# Substitutions in a minibinder against a CPXCG motif protein

The target is a small cysteine-rich protein with a CPXCG motif, from the Bacteroidota/Chlorobiota group. Its binding site spans strands and neighbouring loops, mixing aromatic and acidic side chains with exposed backbone.

Target sequence: MQTDDVLEWTCQYCGVDNSVWVDLTIEGKQDFVEDCRICCRPNRIIVVRDYDGNVMIEARPIDE

The starting design is a 94-residue minibinder: SEDEIARTKAGLMSIDAALIYEYISLGGGYEEEITSDFSEIIFYARELKKMNVSEEVKRELKNVLITLNAAQSKSSRFREEFRGAKRFIREVLQ

Here is the predicted structure of the unmutated complex.
């Protein structure tokens, strides 16, 4: 159930699960950086909410 | 009271985050203003960590994180400043 604007993501460096607060009422793409709670490495977080209300979250290694 | 002081600090952080969002939405410039807003967020987050904060204050800090994430989604600028501000806020929420 979608509550409290919290989504879960997996660190692409150490595999630990993390959470992030995101405004799920925003339609479209949100693209920002979060540090893993354990290894502290930055992950690129992409959240997409489509017109129908489907929400997806993806973590990627930083490519810079 | 201590709770009134904490709510005021969280409110100022919310204003700072909203200003960062607005400045970044304008596309470029405002570097000094944005950097100052980040510095204030960090300053107040460090002060709040030394206090007992209510669930209401924690909820406002979660909203600050939400605003910062929305702002960061609009631009690749200020990556380290976003990272630092969010880190200090998360430490209060722990």
């Amino acid at each position: 159930m979608q509550t409290d604007d919290v989504l879960e993501w997996t660190c692409q460096y150490c595999g630990v699960d993390n959470s992030v607060w995101v405004d799920l009422t925003i339609e479209g793409k949100q693209d920002f950086v979060e540090d893993c709670r354990i290894c502290c490495r930055p992950n690129r977080i992409i959240v997409v909410r489509d017109y129908d209300g489907n929400v997806m979250i993806e973590a990627r290694p930083i490519d810079e | 009271s201590e709770d009134e002081i904490a709510r005021t600090k969280a409110g100022l952080m919310s204003i700072d985050a909203a200003l960062i969002y607005e400045y970044i939405s304008l596309g470029g410039g405002y570097e000094e203003e944005i950097t100052s807003d980040f510095s204030e967020i960090i300053f107040y987050a460090r002060e709040l960590k030394k206090m007992n904060v209510s669930e209401e204050v924690k909820r406002e800090l979660k909203n600050v994180l939400i605003t910062l994430n929305a702002a960061q989604s609009k631009s690749s600028r200020f990556r380290e400043e976003f990272r630092g501000a969010k880190r200090f806020i998360r430490e209060v929420l722990q």

The binder's third helix lies against the target around Trp21 and Phe32, while its fourth reaches Glu34 and Asp35. All structures and outcomes here are computed rather than measured, so real binding may differ. Each round makes substitutions in the binder and compares the result with the running best, initially the starting design.

Round 1. With methionine in place of Ile66 and valine in place of Arg83, computed binding goes down sharply. Ile66 rested against target Trp21, Val22 and Asp23, while Arg83 formed a salt bridge with target Asp35 and a hydrogen bond to the Cys40 backbone. Valine can form neither bond, but the variant has no reliable placement, and either substitution could be responsible.

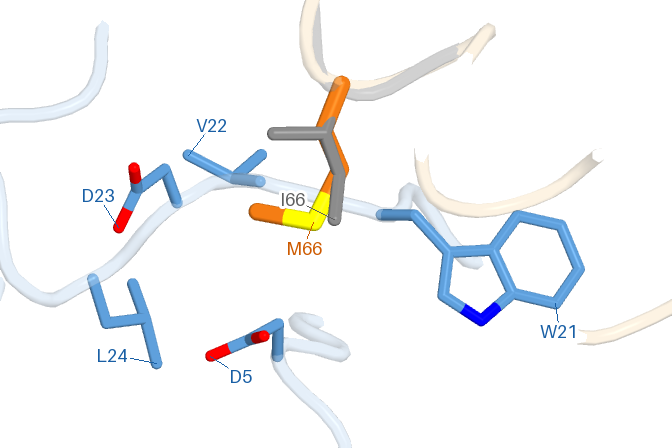
Methionine (orange) in place of Ile66 (gray), overlaid on the earlier pose near target Trp21, Val22 and Asp23 (blue). In every panel, a dashed line is a polar contact in that particular model; the description keeps to bonds found in a majority of the models.

Round 2. Glutamine in place of Ser73 makes the modelled interface deteriorate badly. This third-helix serine sat against target Gln30 and Asp31, hydrogen bonding to the latter's backbone. The longer glutamine may fit poorly so close to a strand, though its own contacts are uncertain.

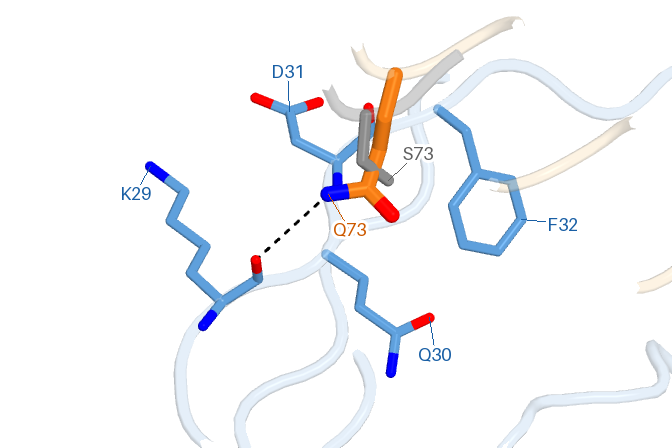
Glutamine in place of Ser73, beside target Gln30 and Asp31.

Round 3. Histidine in place of Arg83 and tyrosine in place of Leu93 send computed binding far down. Histidine is probably too short and too weakly charged to replace arginine at target Asp35, and tyrosine adds bulk where leucine touched target Trp21. No dependable arrangement emerges to test either idea.

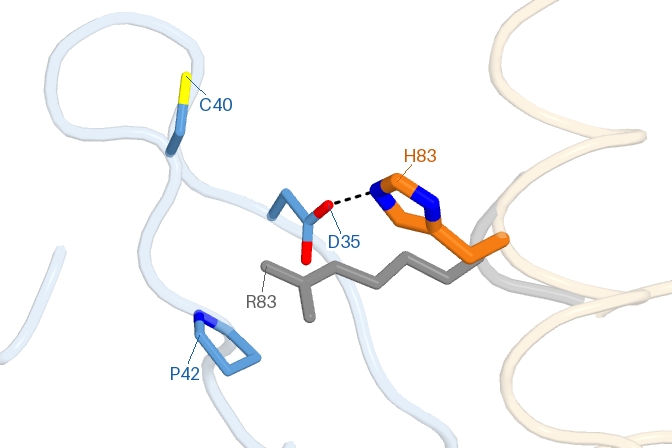
Histidine in place of Arg83, with target Asp35, Cys40 and Pro42.

Round 4. The modelled interface deteriorates severely with leucine in place of Arg83 and glutamate in place of Lys86. These fourth-helix residues paired with target Asp35 and Glu34, respectively. The new contacts are unresolved, but removing positive charges and adding a negative one plausibly makes a poor match for this acidic patch.

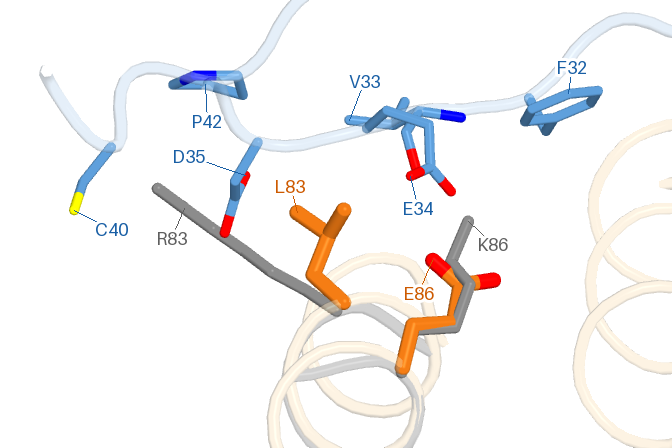
Leucine in place of Arg83 and glutamate in place of Lys86, overlaid on the earlier pose near target Glu34 and Asp35.

Round 5. With arginine in place of Lys62 and lysine in place of Arg90, computed binding goes up, giving a new running best. Arg62 leans on target Trp21 as lysine did. Lys90 keeps the salt bridge to target Glu34 but loses a hydrogen bond to the Ser19 backbone, and binder Leu93 comes away from Trp21. These contacts do not explain the gain, and neither substitution can be credited alone.

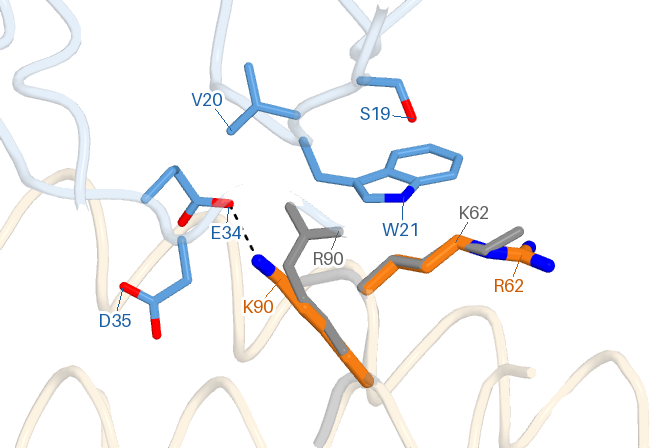
Arginine in place of Lys62 and lysine in place of Arg90, with target Ser19, Trp21 and Glu34.

Round 6. Serine in place of Ala70 leaves computed binding about level and is not kept. On the third helix, alanine only grazed target Gln30. Serine brushes Asp23 and Ile26 as well, but seems too small to settle against any of them.

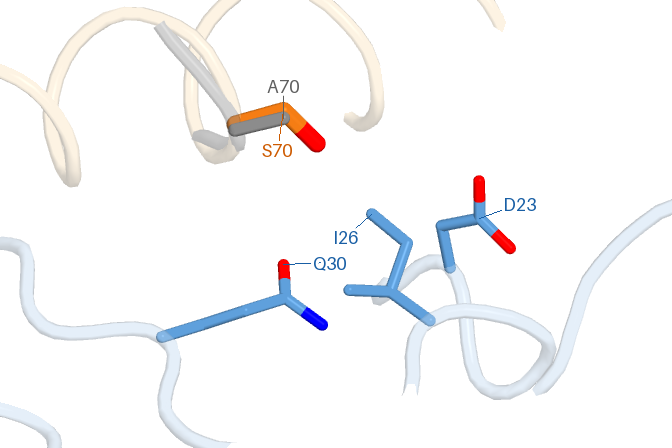
Serine in place of Ala70, near target Asp23, Ile26 and Gln30.

Round 7. Leucine in place of Ala70 improves the modelled interface and is carried forward. It nestles against target Ile26 and Gln30, probably covering nonpolar surface that alanine could not reach. The gain comes even though binder Asn69 loses its hydrogen bond to the backbone of target Trp21.

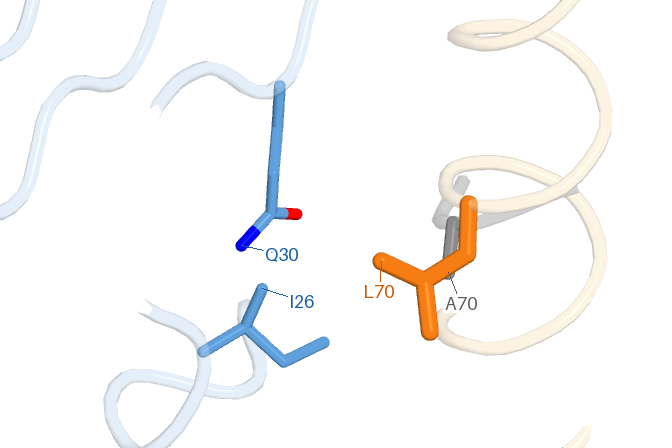
Leucine in place of Ala70, near target Ile26 and Gln30.

Round 8. Computed binding goes down steeply with asparagine in place of Ser73 and methionine in place of Lys86. Serine bonded to the target backbone at Asp31, and lysine did so at Val33 while pairing with Glu34. Methionine's side chain can do neither of lysine's jobs, although the complex is too uncertain to show what happens at either position.

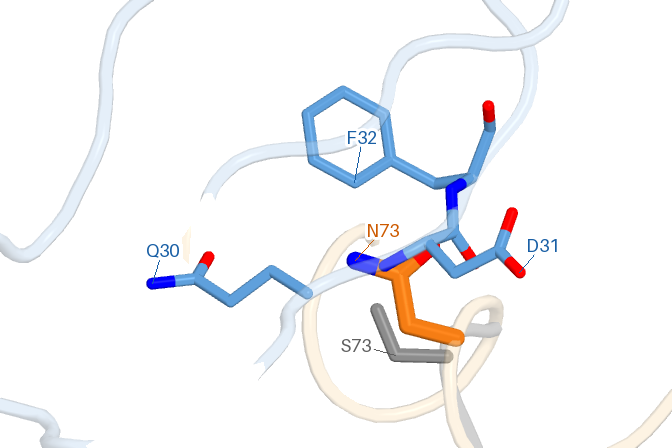
Asparagine in place of Ser73, overlaid on the earlier pose near target Gln30, Asp31 and Phe32.

Round 9. With asparagine in place of Ser73 alone, the modelled interface again deteriorates greatly. Asparagine retains the contacts with target Gln30 and Asp31 and even adds hydrogen bonds to the target backbone at Lys29 and Asp31. The contacts therefore do not explain the loss, a reminder that extra hydrogen bonds need not mean stronger predicted binding.

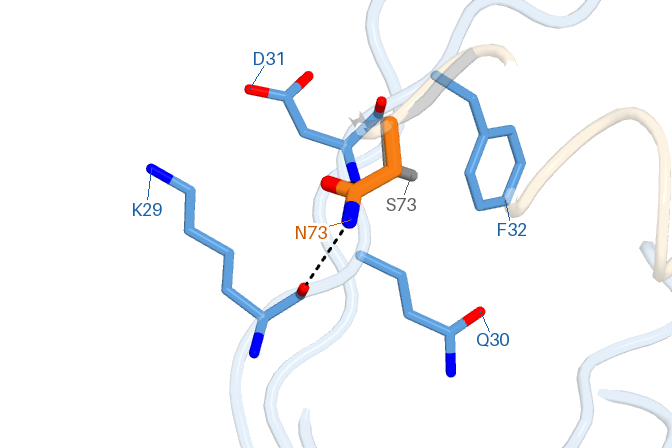
Asparagine in place of Ser73, beside target Lys29, Gln30 and Asp31.

Round 10. Tyrosine in place of both Ile66 and Lys86 takes computed binding far down. One large ring replaces the compact side chain against target Trp21 through Asp23, and another removes the charge facing Glu34. Crowding or the missing charge could be to blame, but the binder cannot be positioned with confidence.

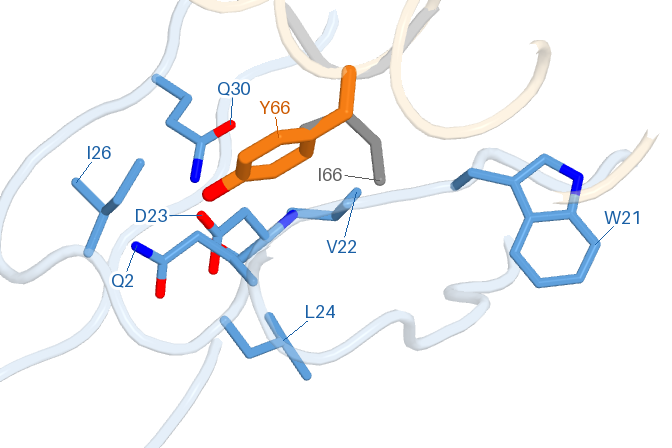
Tyrosine in place of Ile66, overlaid on the earlier pose near target Trp21, Val22 and Asp23.

Round 11. With threonine in place of Ser73, computed binding holds roughly steady, so serine stays. Threonine preserves the contacts with target Gln30 and Asp31, and a hydrogen bond appears between its backbone and that of Asp31. Set beside glutamine and asparagine, this suggests that the position suits a small side chain bearing a hydroxyl.

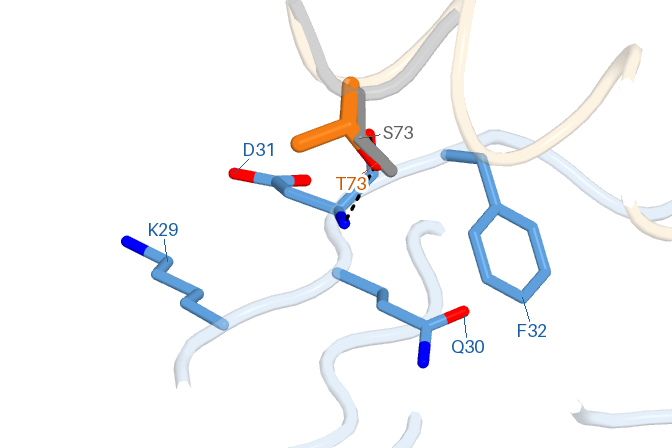
Threonine in place of Ser73, beside target Gln30 and Asp31.

Round 12. Phenylalanine in place of Gln72 and glycine in place of Arg83 make the modelled interface deteriorate sharply. Gln72 lay against target Phe32 and bonded to the Val33 backbone, a bond that phenylalanine's ring cannot supply. Glycine removes the charge facing target Asp35 and may loosen the fourth helix. Without a trustworthy structure, both explanations remain open.

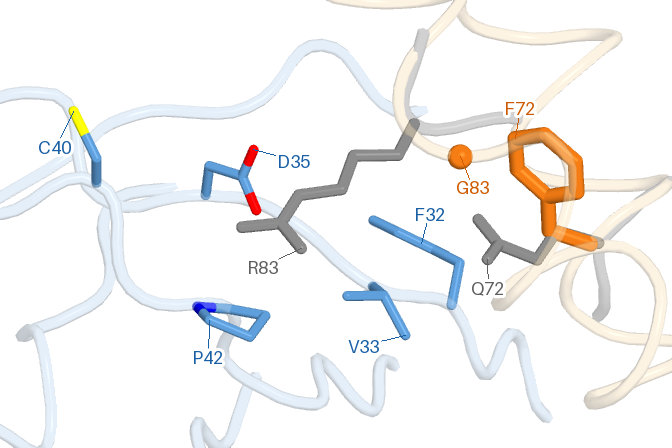
Phenylalanine in place of Gln72 and glycine in place of Arg83, overlaid on the earlier pose near target Phe32, Val33 and Asp35.

Round 13. Computed binding goes down with leucine in place of Arg62. Both residues contact target Trp21, so the difference may lie in how they do it. A long, positively charged side chain can interact favorably with an aromatic face in a way that leucine cannot.

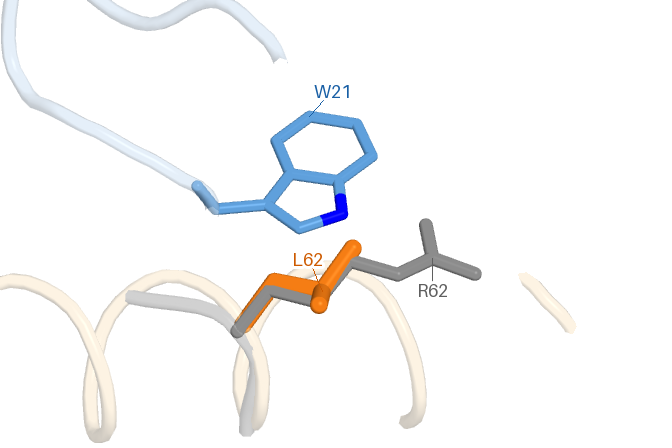
Leucine in place of Arg62, beside target Trp21.

Round 14. Pairing leucine in place of Arg62 with valine in place of Lys86 drives computed binding far down. No convincing complex is predicted, and the drop exceeds that from leucine alone. This points to an added cost from valine, which cannot reproduce lysine's bonds to target Val33 and Glu34.

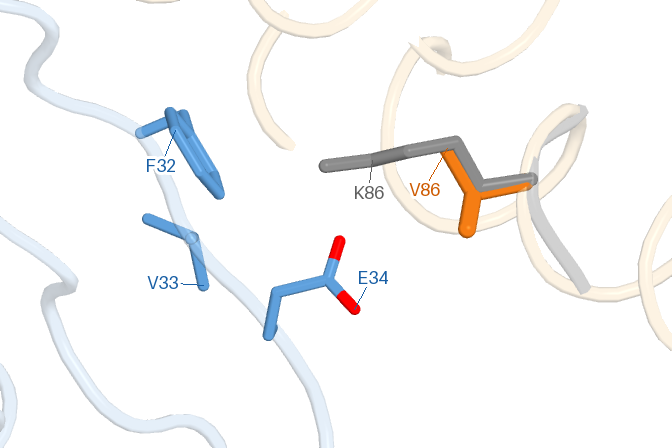
Valine in place of Lys86, overlaid on the earlier pose near target Val33 and Glu34.

Round 15. With leucine in place of Arg79, the modelled interface improves, and the variant becomes the running best. This fourth-helix arginine only skimmed the target's Val33 and Ile62, whereas leucine sits against both, probably a better match for their nonpolar side chains. Binder Arg83 also gains contact with target Val33, giving up its Cys40 hydrogen bond and close packing with Asp35 while keeping the salt bridge.

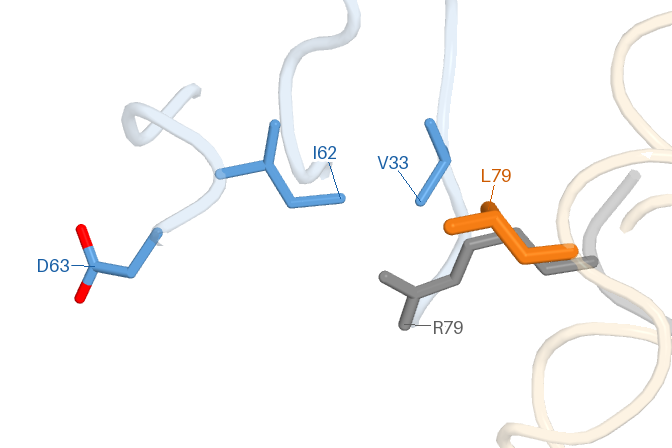
Leucine in place of Arg79, near target Val33 and Ile62.

Round 16. Phenylalanine in place of Ile66 and glutamine in place of Ser73 bring computed binding down heavily. Both keep their predecessors' partners, and glutamine adds a bond to the target's Lys29 backbone. Binder Arg83 regains its bond to target Cys40, but binder Leu70 loses target Gln30. Given round 2, glutamine is a likely contributor, while phenylalanine's effect is unknown.

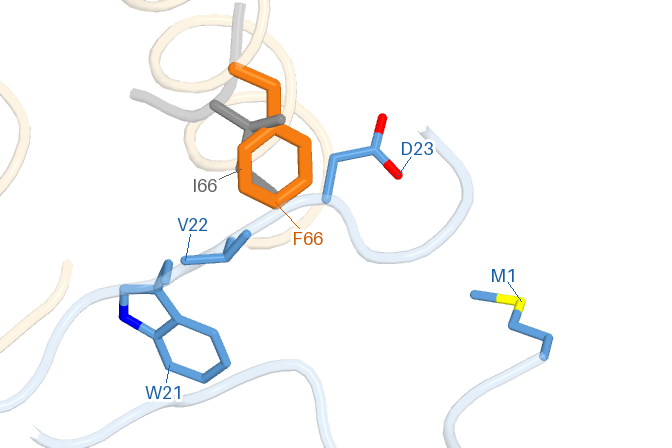
Phenylalanine in place of Ile66, with target Trp21, Val22 and Asp23.

Round 17. The modelled interface deteriorates greatly with valine in place of Ile66 and arginine in place of Lys86. Valine still meets target Trp21 through Asp23, and arginine still bonds to Val33 and Glu34. The contacts offer no explanation for why this conservative pair costs so much.

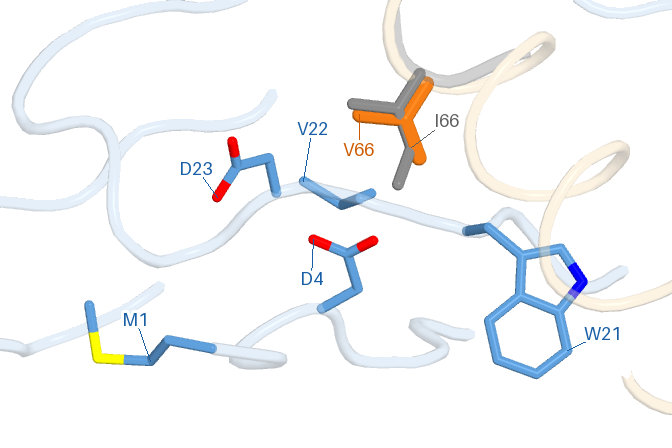
Valine in place of Ile66, with target Trp21, Val22 and Asp23.

Round 18. With lysine in place of Asn63 and leucine in place of Glu80, computed binding goes a long way down. Neither original residue touched the target consistently, and the variant's placement is uncertain. An indirect effect on the binder's helices or charge is possible, but the contacts reveal no cause.

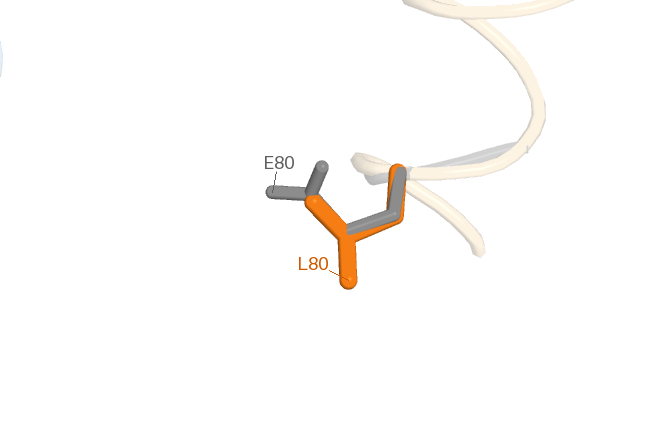
Leucine in place of Glu80, overlaid on the earlier pose, with no target residue close enough to draw.

Round 19. Histidine in place of Arg83, on its own, makes the modelled interface deteriorate severely. Arginine lay across target Val33 and Pro42 and paired with Asp35, whereas histidine scarcely reaches Asp35. Binder Gln72 also loses its packing against target Val33. Both length and positive charge appear to matter here.

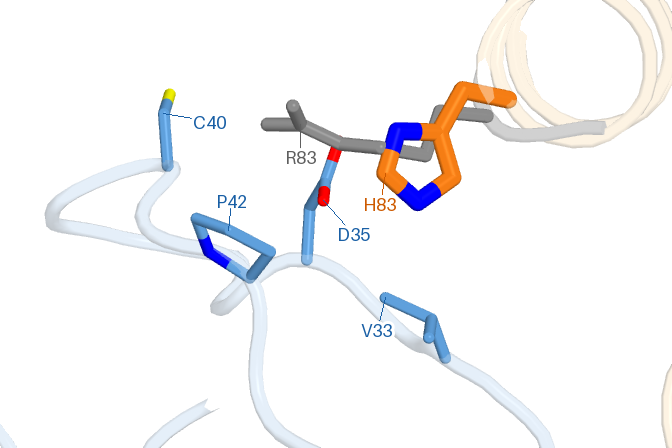
Histidine in place of Arg83, with target Val33, Asp35 and Pro42.

The best design overall comes from round 15. It carries Arg62, Leu70, Leu79 and Lys90, and has a confidently modelled interface with computed binding far above that of the start.

Final sequence: SEDEIARTKAGLMSIDAALIYEYISLGGGYEEEITSDFSEIIFYARELKKMNVSEEVKRELRNVLITLNLAQSKSSRFLEEFRGAKRFIKEVLQ

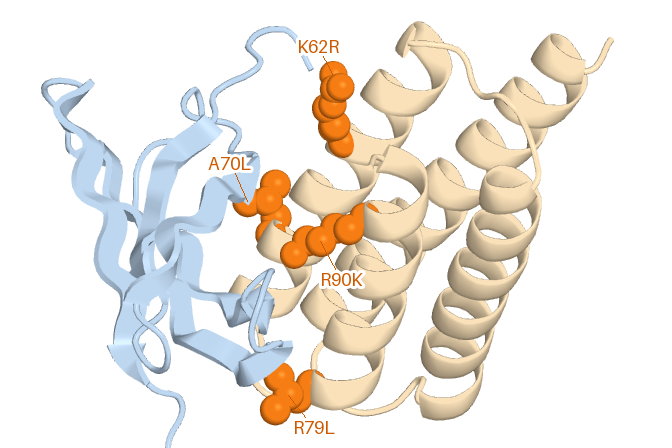
The final complex, with the target pale blue, the binder pale orange and side chains that differ from the start as orange spheres.

On the binder's third helix, the predictions favor a long positive side chain at position 62 and isoleucine at 66 against target Trp21, although Ile66 is only ever replaced alongside another residue. Binder Asn69 and Gln72 cover target Phe32, and leucine at 70 reaches target Ile26 and Gln30. Position 73 does best with serine or threonine against the target's Asp31 backbone.

On the fourth helix, they favor leucine at 79 against target Val33 and Ile62, arginine at 83 for target Asp35, and lysines at 86 and 90 for target Glu34. They argue against amide side chains at 73, leucine at 62, and removing positive charge at 83 or 86. The preferred binder meets the nonpolar patches with leucine, stays small beside the strand backbone, and reaches the acidic patch with long, positively charged side chains.